The target is a TonB C-terminal domain-containing protein from a Verrucomicrobiota bacterium.

Target sequence: MAGNISKRGVAAVNAVGTPLGRYEKSVYDAIGKRWYALCDANRDRVDIGTVHVQFVVAPDGKINDIKVTSGGTSESFANLCLQSVQDAKPEAIPEDVMAILPAQGLPGEVSFTGFQNP

Starting nanobody, numbered sequentially along the chain: EVQLQASGGGLVQAGGSLRLSCAASRSLEDFFVLGWYRQAPGKQRELVASILRNDMTDYPDSVKGRFAISRDNAENTVYLQMNSLKPEDTAVYYCNTVDDNLRHFWGQGTQVTVSS

In silico complex, binder last:
Amino acid sequence: MAGNISKRGVAAVNAVGTPLGRYEKSVYDAIGKRWYALCDANRDRVDIGTVHVQFVVAPDGKINDIKVTSGGTSESFANLCLQSVQDAKPEAIPEDVMAILPAQGLPGEVSFTGFQNP
Amino acid sequence: EVQLQASGGGLVQAGGSLRLSCAASRSLEDFFVLGWYRQAPGKQRELVASILRNDMTDYPDSVKGRFAISRDNAENTVYLQMNSLKPEDTAVYYCNTVDDNLRHFWGQGTQVTVSS
């Protein structure tokens, strides 16, 4: 077991089944798919600790403004987490969701927690 | 149902400041977008400030640098700090929220009048 990914921030406890919540989940799933694949291929780079990454999903689904906002892990692990966000390919923001957003798109945040495997 | 109560409007001289408050009947964390709009007579309602759940803010150029939106989740209250007020800021100001189902909720307006 290499680690876990989680959505950072205050949970929208009733977001399941909402247009916004479904899109946010699809973004998280796209990032998570990449992160677990990268961790499996690069187990020597997985470190104990948590990396927090902020980003903005542009209207076309491209992830911009990617920032590591905290760390306490090796630079190699932080770069692996950053790469997973850079490599993710979310779908475009649905028109009804985009209508309530600023032009830059949808802000997001994700936390990556690495564990030491025996 | 959501009830929003805006207050803090009034008459102020140009260059002055006002702080608007909007008390919500529910937790502010229930909403993805919190915002302030204004409408002058004969004009369309326009956005003047918004704040997302993650605290990302947005302002039109006409108020950027002069207005600041904020919130206090413990008090279920959204604020609009308005500085360096101009006569063209005269309008009825409305608070607005948008939930995860993309539904808008509106408060009653509060009048802001800026004199020369």

All structures and all changes in binding described here are computed, not measured in the laboratory.

## Candidate 1: positions 29, 98 and 101

Mutating the binder's Glu29 to Leu, Val98 to Ile and Asn101 to Asp leaves performance in silico essentially unchanged. Position 29 makes no stable contact in either form, while 98 still rests on the target's Ile100 and 101 on its Thr18. The starting design remains the parent, the best design so far.

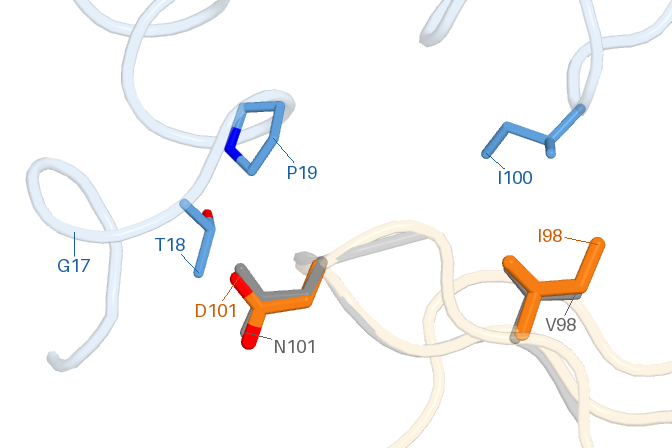
Asn101 to Asp and Val98 to Ile, with old side chains in gray, new ones in orange and target residues, including Thr18 and Ile100, in blue. The close-ups each come from a single predicted structure, whose polar contacts are dashed; some don't hold up in repeat predictions, and the text doesn't count them.

## Candidate 2: position 32

Phe32 to Gly, in CDR1, outperforms the parent in silico and is carried forward. The ring lay against the target's Leu20 and Ile100, whereas glycine only grazes its Val10. The binder's Asn54 meanwhile gains hydrogen bonds to target Arg8, suggesting that removing the ring lets the loops settle differently.

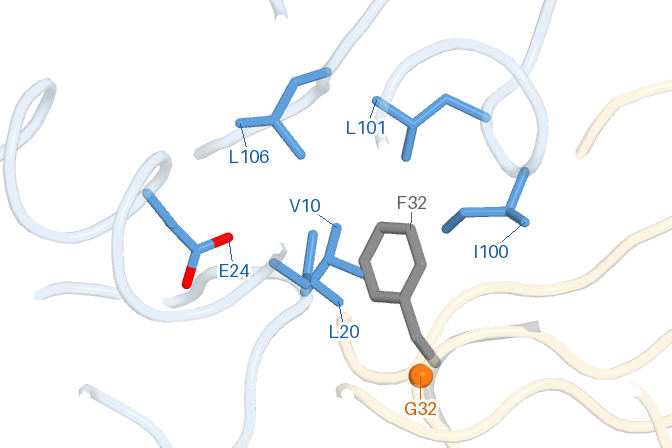
Phe32 to Gly near target Val10, Leu20 and Ile100.

## Candidate 3: positions 32, 54 and 102

Together, Gly32 to Arg, Asn54 to Arg and Leu102 to Ile match the parent in silico, and are not retained. In a shifted pose, Arg32 forms a salt bridge with target Glu24, Arg54 trades target Arg8 for Gln54 and Phe55, and Ile102 keeps the leucine's partners. Contacts with target Val10 and Ala11 are lost, perhaps offsetting the gains.

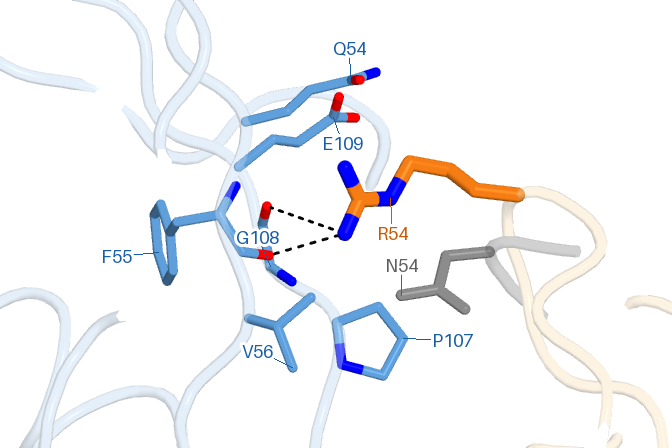
Asn54 to Arg near target Gln54, Phe55 and Pro107, with the old binder laid onto the new pose.

## Candidate 4: position 52

Leu52 to Glu, in CDR2, underperforms severely in silico. The leucine sits against the target's Val10, Pro102 and Pro107, and the mutant has no reliable pose. These nonpolar neighbors probably cannot compensate a carboxylate for the water it would shed.

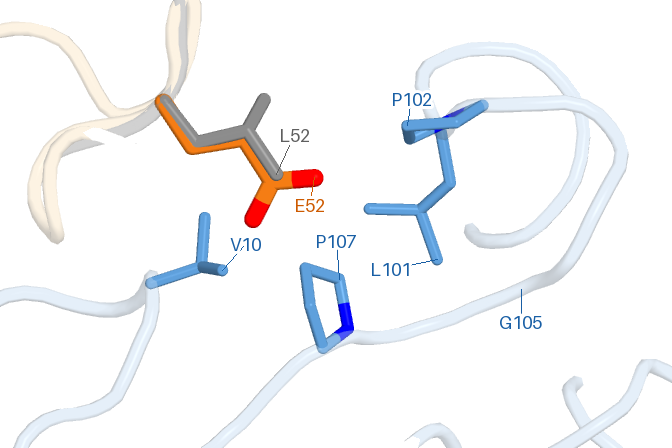
Leu52 to Glu near target Val10, Pro102 and Pro107, with the variant laid onto the parent's pose.

## Candidate 5: position 100

With Asp100 to Leu, in CDR3, the binder underperforms by a wide margin in silico. The aspartate lies along target Ala15, Thr18 and Leu20 and hydrogen-bonds to the backbone of target Ala12. Leucine cannot supply that side-chain bond, which this parent may depend on, and no convincing complex emerges.

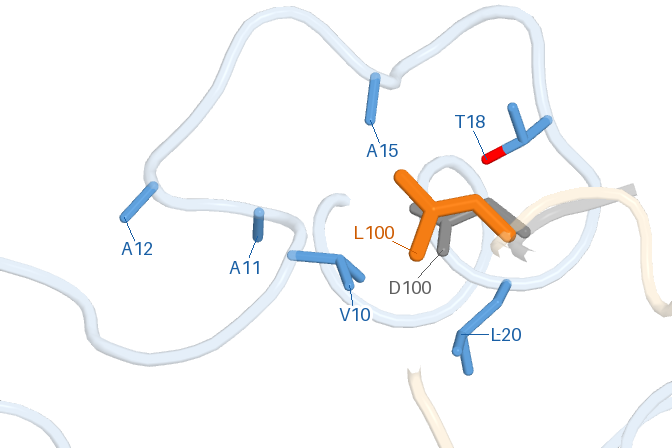
Asp100 to Leu beside target Ala12, Ala15, Thr18 and Leu20.

## Candidate 6: position 102

Leu102 to Tyr also underperforms heavily in silico, leaving the binder's placement uncertain. The CDR3 leucine nestles among the target's Pro19, Asp96, Val97 and Ile100, a largely nonpolar site that is probably too small for a phenolic ring.

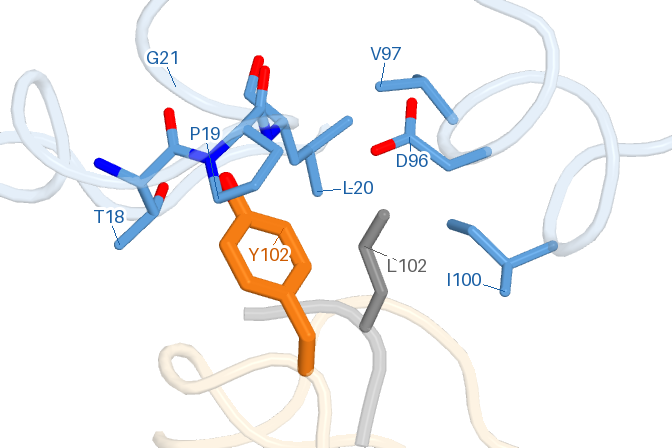
Leu102 to Tyr near target Pro19, Asp96, Val97 and Ile100, with the variant laid onto the parent's pose.

## Candidate 7: position 32

Changing Gly32 to Asp yields a candidate that greatly underperforms in silico. Glycine's light touch on target Val10 gives way to no dependable pose. Since arginine here reached the target's Leu20 and Glu24, a negative charge may be unwelcome beside that hydrophobic and acidic pair.

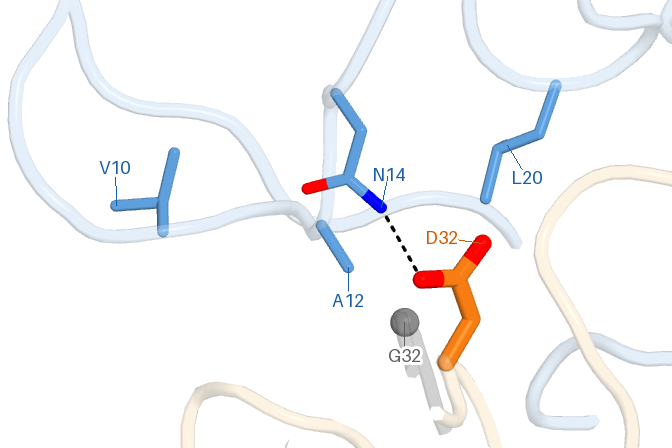
Gly32 to Asp near target Val10, Ala12 and Leu20.

## Candidate 8: position 54

Asn54 to Asp, in CDR2, underperforms sharply in silico. Asparagine hydrogen-bonds to the backbone of target Arg8 and Pro107, while aspartate merely rests on Pro107, and the binder's Asp55 loses its salt bridge with Arg8. Replacing a hydrogen-bond donor with a charge likely undoes this network.

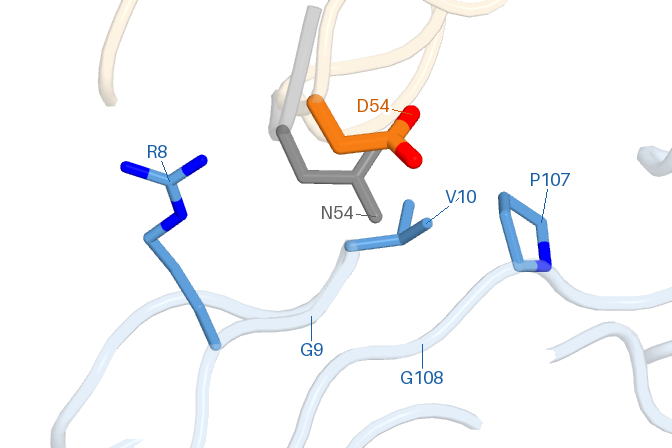
Asn54 to Asp beside target Arg8, Gly9 and Pro107.

## Candidate 9: positions 33, 53 and 102

The combination of Val33 to Ile, Arg53 to Asn and Leu102 to Lys strongly underperforms in silico, with no credible pose. In the parent, Val33 brushes target Ile100, and Arg53 runs along target Val10 to Ala12. A charge in Leu102's mostly nonpolar site is a plausible cause, but the three effects cannot be separated.

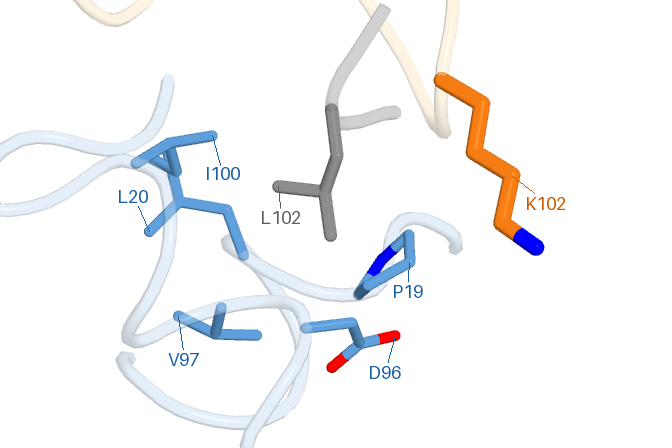
Leu102 to Lys near target Pro19, Asp96, Val97 and Ile100, with the variant laid onto the parent's pose.

## Candidate 10: position 54

With Asn54 to Trp, the candidate outperforms in silico and becomes the parent. The pose shifts away from the target's Arg8 and Val10, and the indole lies across its strand residues Gln54, Pro107, Gly108 and Glu109. The binder's Met56 also gains target Val56, Pro102 and Gln104. This broader packing appears to outweigh the lost hydrogen bonds.

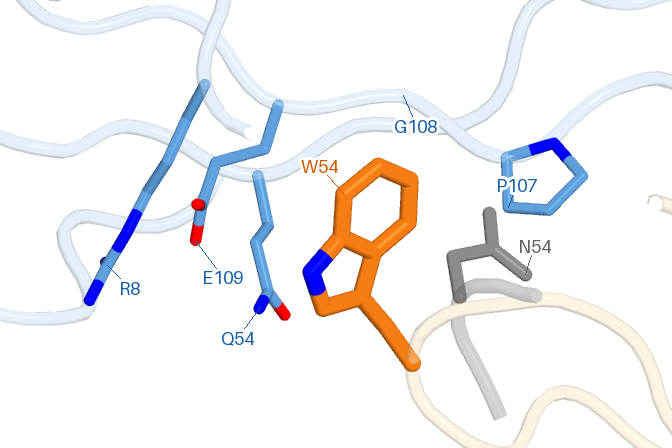
Asn54 to Trp near target Gln54 and Pro107 to Glu109, with the old binder laid onto the new pose.

## Candidate 11: position 54

Trp54 to Ser falls far short of the parent, underperforming in silico. Serine only skims target Val10 and Pro107, and the binder's Met56 leaves target Val56, although earlier contacts with Val10 return. Serine seems too short either to cover the strands or to reproduce asparagine's hydrogen bonds.

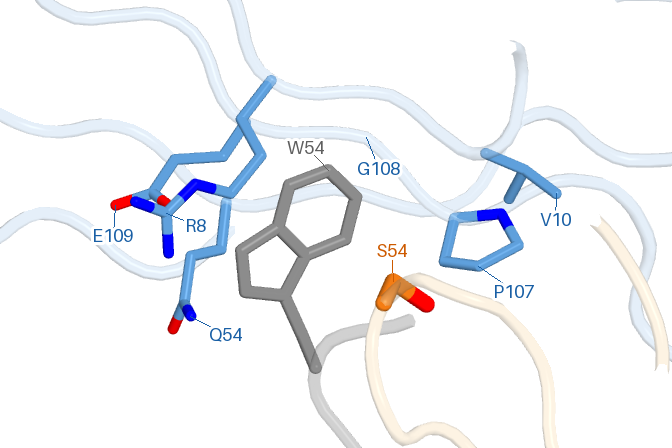
Trp54 to Ser near target Val10, Gln54 and Pro107.

## Candidate 12: position 100

Asp100 to Lys underperforms drastically in silico. In this parent, the aspartate contacts target Thr18 and Leu20 and pairs backbone to backbone with Leu20, but the mutant cannot be placed with confidence. A positive charge may suit this uncharged patch poorly.

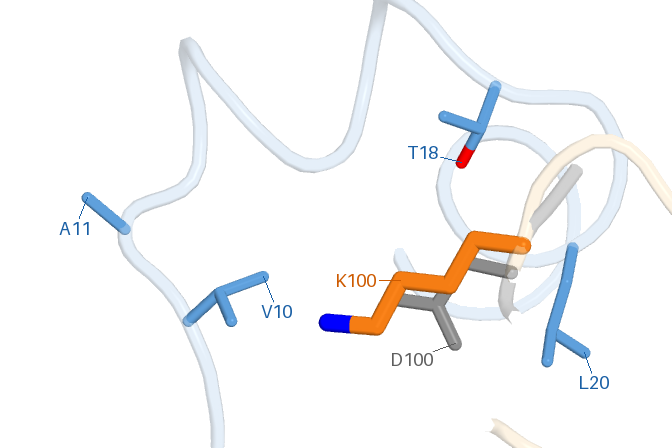
Asp100 to Lys beside target Thr18 and Leu20.

## Candidate 13: position 52

When Leu52 is mutated to Trp, the binder underperforms badly in silico and lacks a well-defined pose. The leucine fits against target Pro102 and Pro107, where an indole probably has no room. With the glutamate result, this suggests that both size and nonpolar character matter.

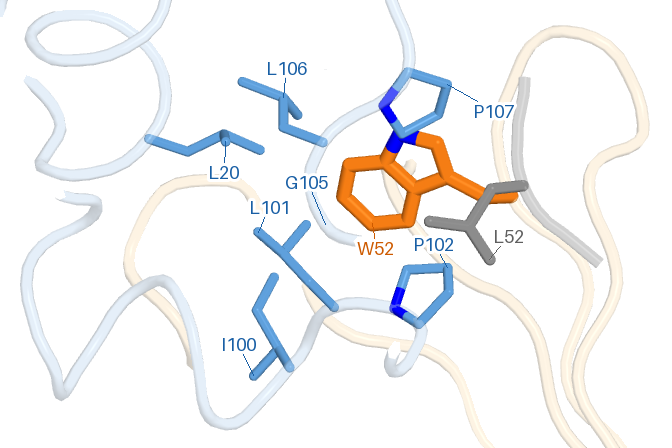
Leu52 to Trp beside target Pro102 and Pro107.

## Candidate 14: position 100

Asp100 to Val substantially underperforms in silico, and no trustworthy complex is predicted. Valine branches next to the main chain, which might disturb the backbone pairing that aspartate makes with target Leu20.

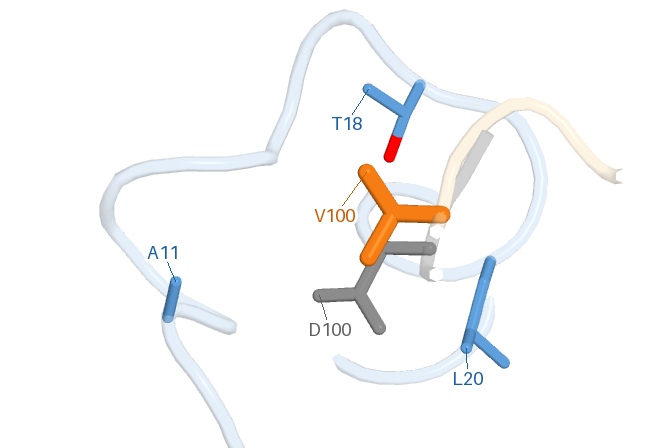
Asp100 to Val beside target Thr18 and Leu20.

## Candidate 15: position 100

Asp100 to Leu, now alongside Trp54, performs on a par with the parent in silico and is not adopted. Leucine preserves the contacts with target Thr18 and Leu20, including the backbone bond, and adds target Ala15. The contrast with candidate 5 may arise because, in this pose, aspartate has no bond to target Ala12 to lose.

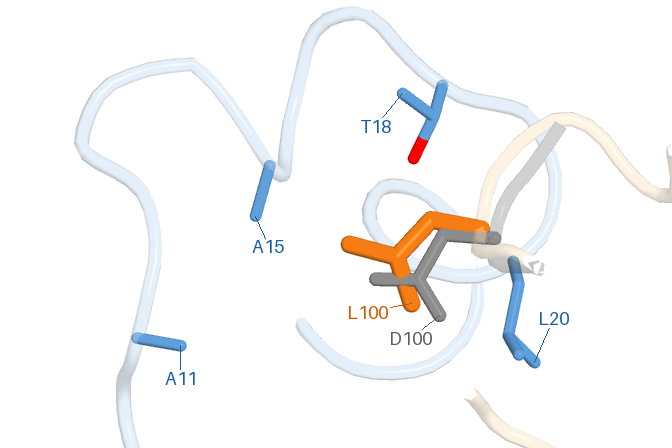
Asp100 to Leu beside target Ala15, Thr18 and Leu20.

## Candidate 16: positions 32, 54 and 100

Gly32 to Val, Trp54 to Leu and Asp100 to Met jointly outperform the parent in silico, and all are carried forward. Val32 reaches target Leu20, where glycine had no stable partner. Leu54 keeps target Gln54 and Gly108 but gives up Pro107 and Glu109. Met100 stays on target Thr18 and Leu20 without the backbone bond. Better nonpolar coverage of Leu20 may help, though no single mutation can be credited.

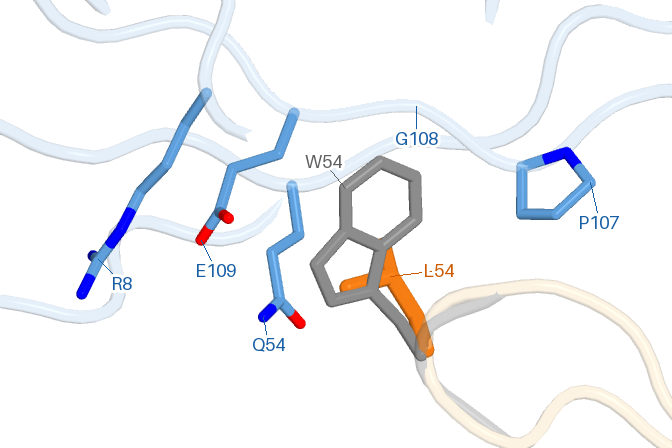
Trp54 to Leu near target Gln54, Pro107 and Gly108.

## Candidate 17: position 56

Met56 to Glu, in CDR2, underperforms in silico. Methionine spans the target's Val56, Pro102, Gln104 and Pro107, of which glutamate retains only Pro107. The carboxylate presumably prefers solvent to this mostly nonpolar surface.

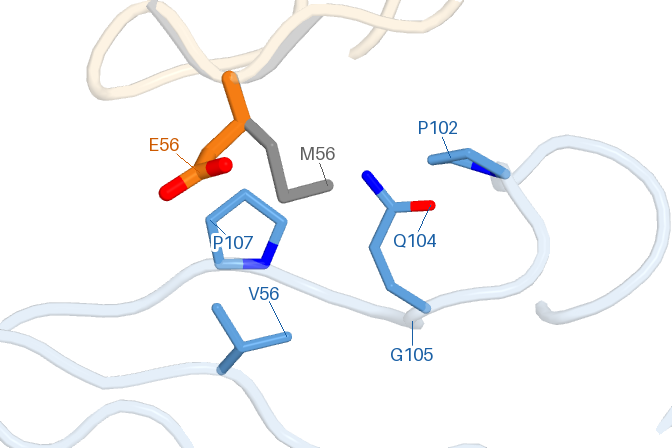
Met56 to Glu near target Val56, Pro102, Gln104 and Pro107.

## Candidate 18: position 102

Leu102 to Gly underperforms by a large margin in silico, with no reliable pose. Glycine has no side chain to fill the space among target Pro19, Asp96, Val97 and Ile100, and may also loosen CDR3.

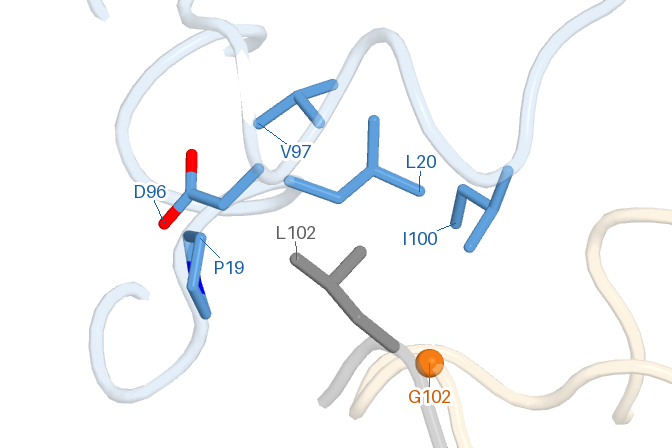
Leu102 to Gly beside target Pro19, Asp96, Val97 and Ile100.

## The resulting design

Candidate 16 is the best overall. It differs from the start by Phe32 to Val, Asn54 to Leu and Asp100 to Met, far outperforms it in silico, and has a confidently predicted interface.

Final sequence: EVQLQASGGGLVQAGGSLRLSCAASRSLEDFVVLGWYRQAPGKQRELVASILRLDMTDYPDSVKGRFAISRDNAENTVYLQMNSLKPEDTAVYYCNTVDMNLRHFWGQGTQVTVSS

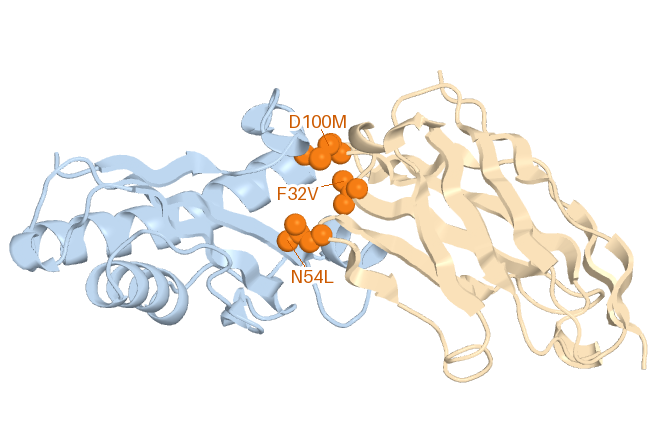
The final complex, with the target in pale blue, the binder in pale orange and side chains that differ from the start as orange spheres.

The predictions favor medium-sized nonpolar side chains on two target surfaces. On the first, the binder's Leu102 fills the site formed by target Pro19, Asp96, Val97 and Ile100, while its Val32 and Met100 cover target Leu20. On the second, the binder's Leu52 and Met56 lie against target Pro102 and Pro107, and its position 54 meets the strands around target Gln54 and Gly108, with tryptophan or, alongside other mutations, leucine.

The predictions disfavor acidic residues at binder positions 32, 52, 54 and 56, large rings at 32, 52 and 102, and very small residues at 54 and 102. At position 100 they disfavor lysine and valine, and accept leucine only after the pose has shifted, so a mutation is best judged in the parent that will carry it.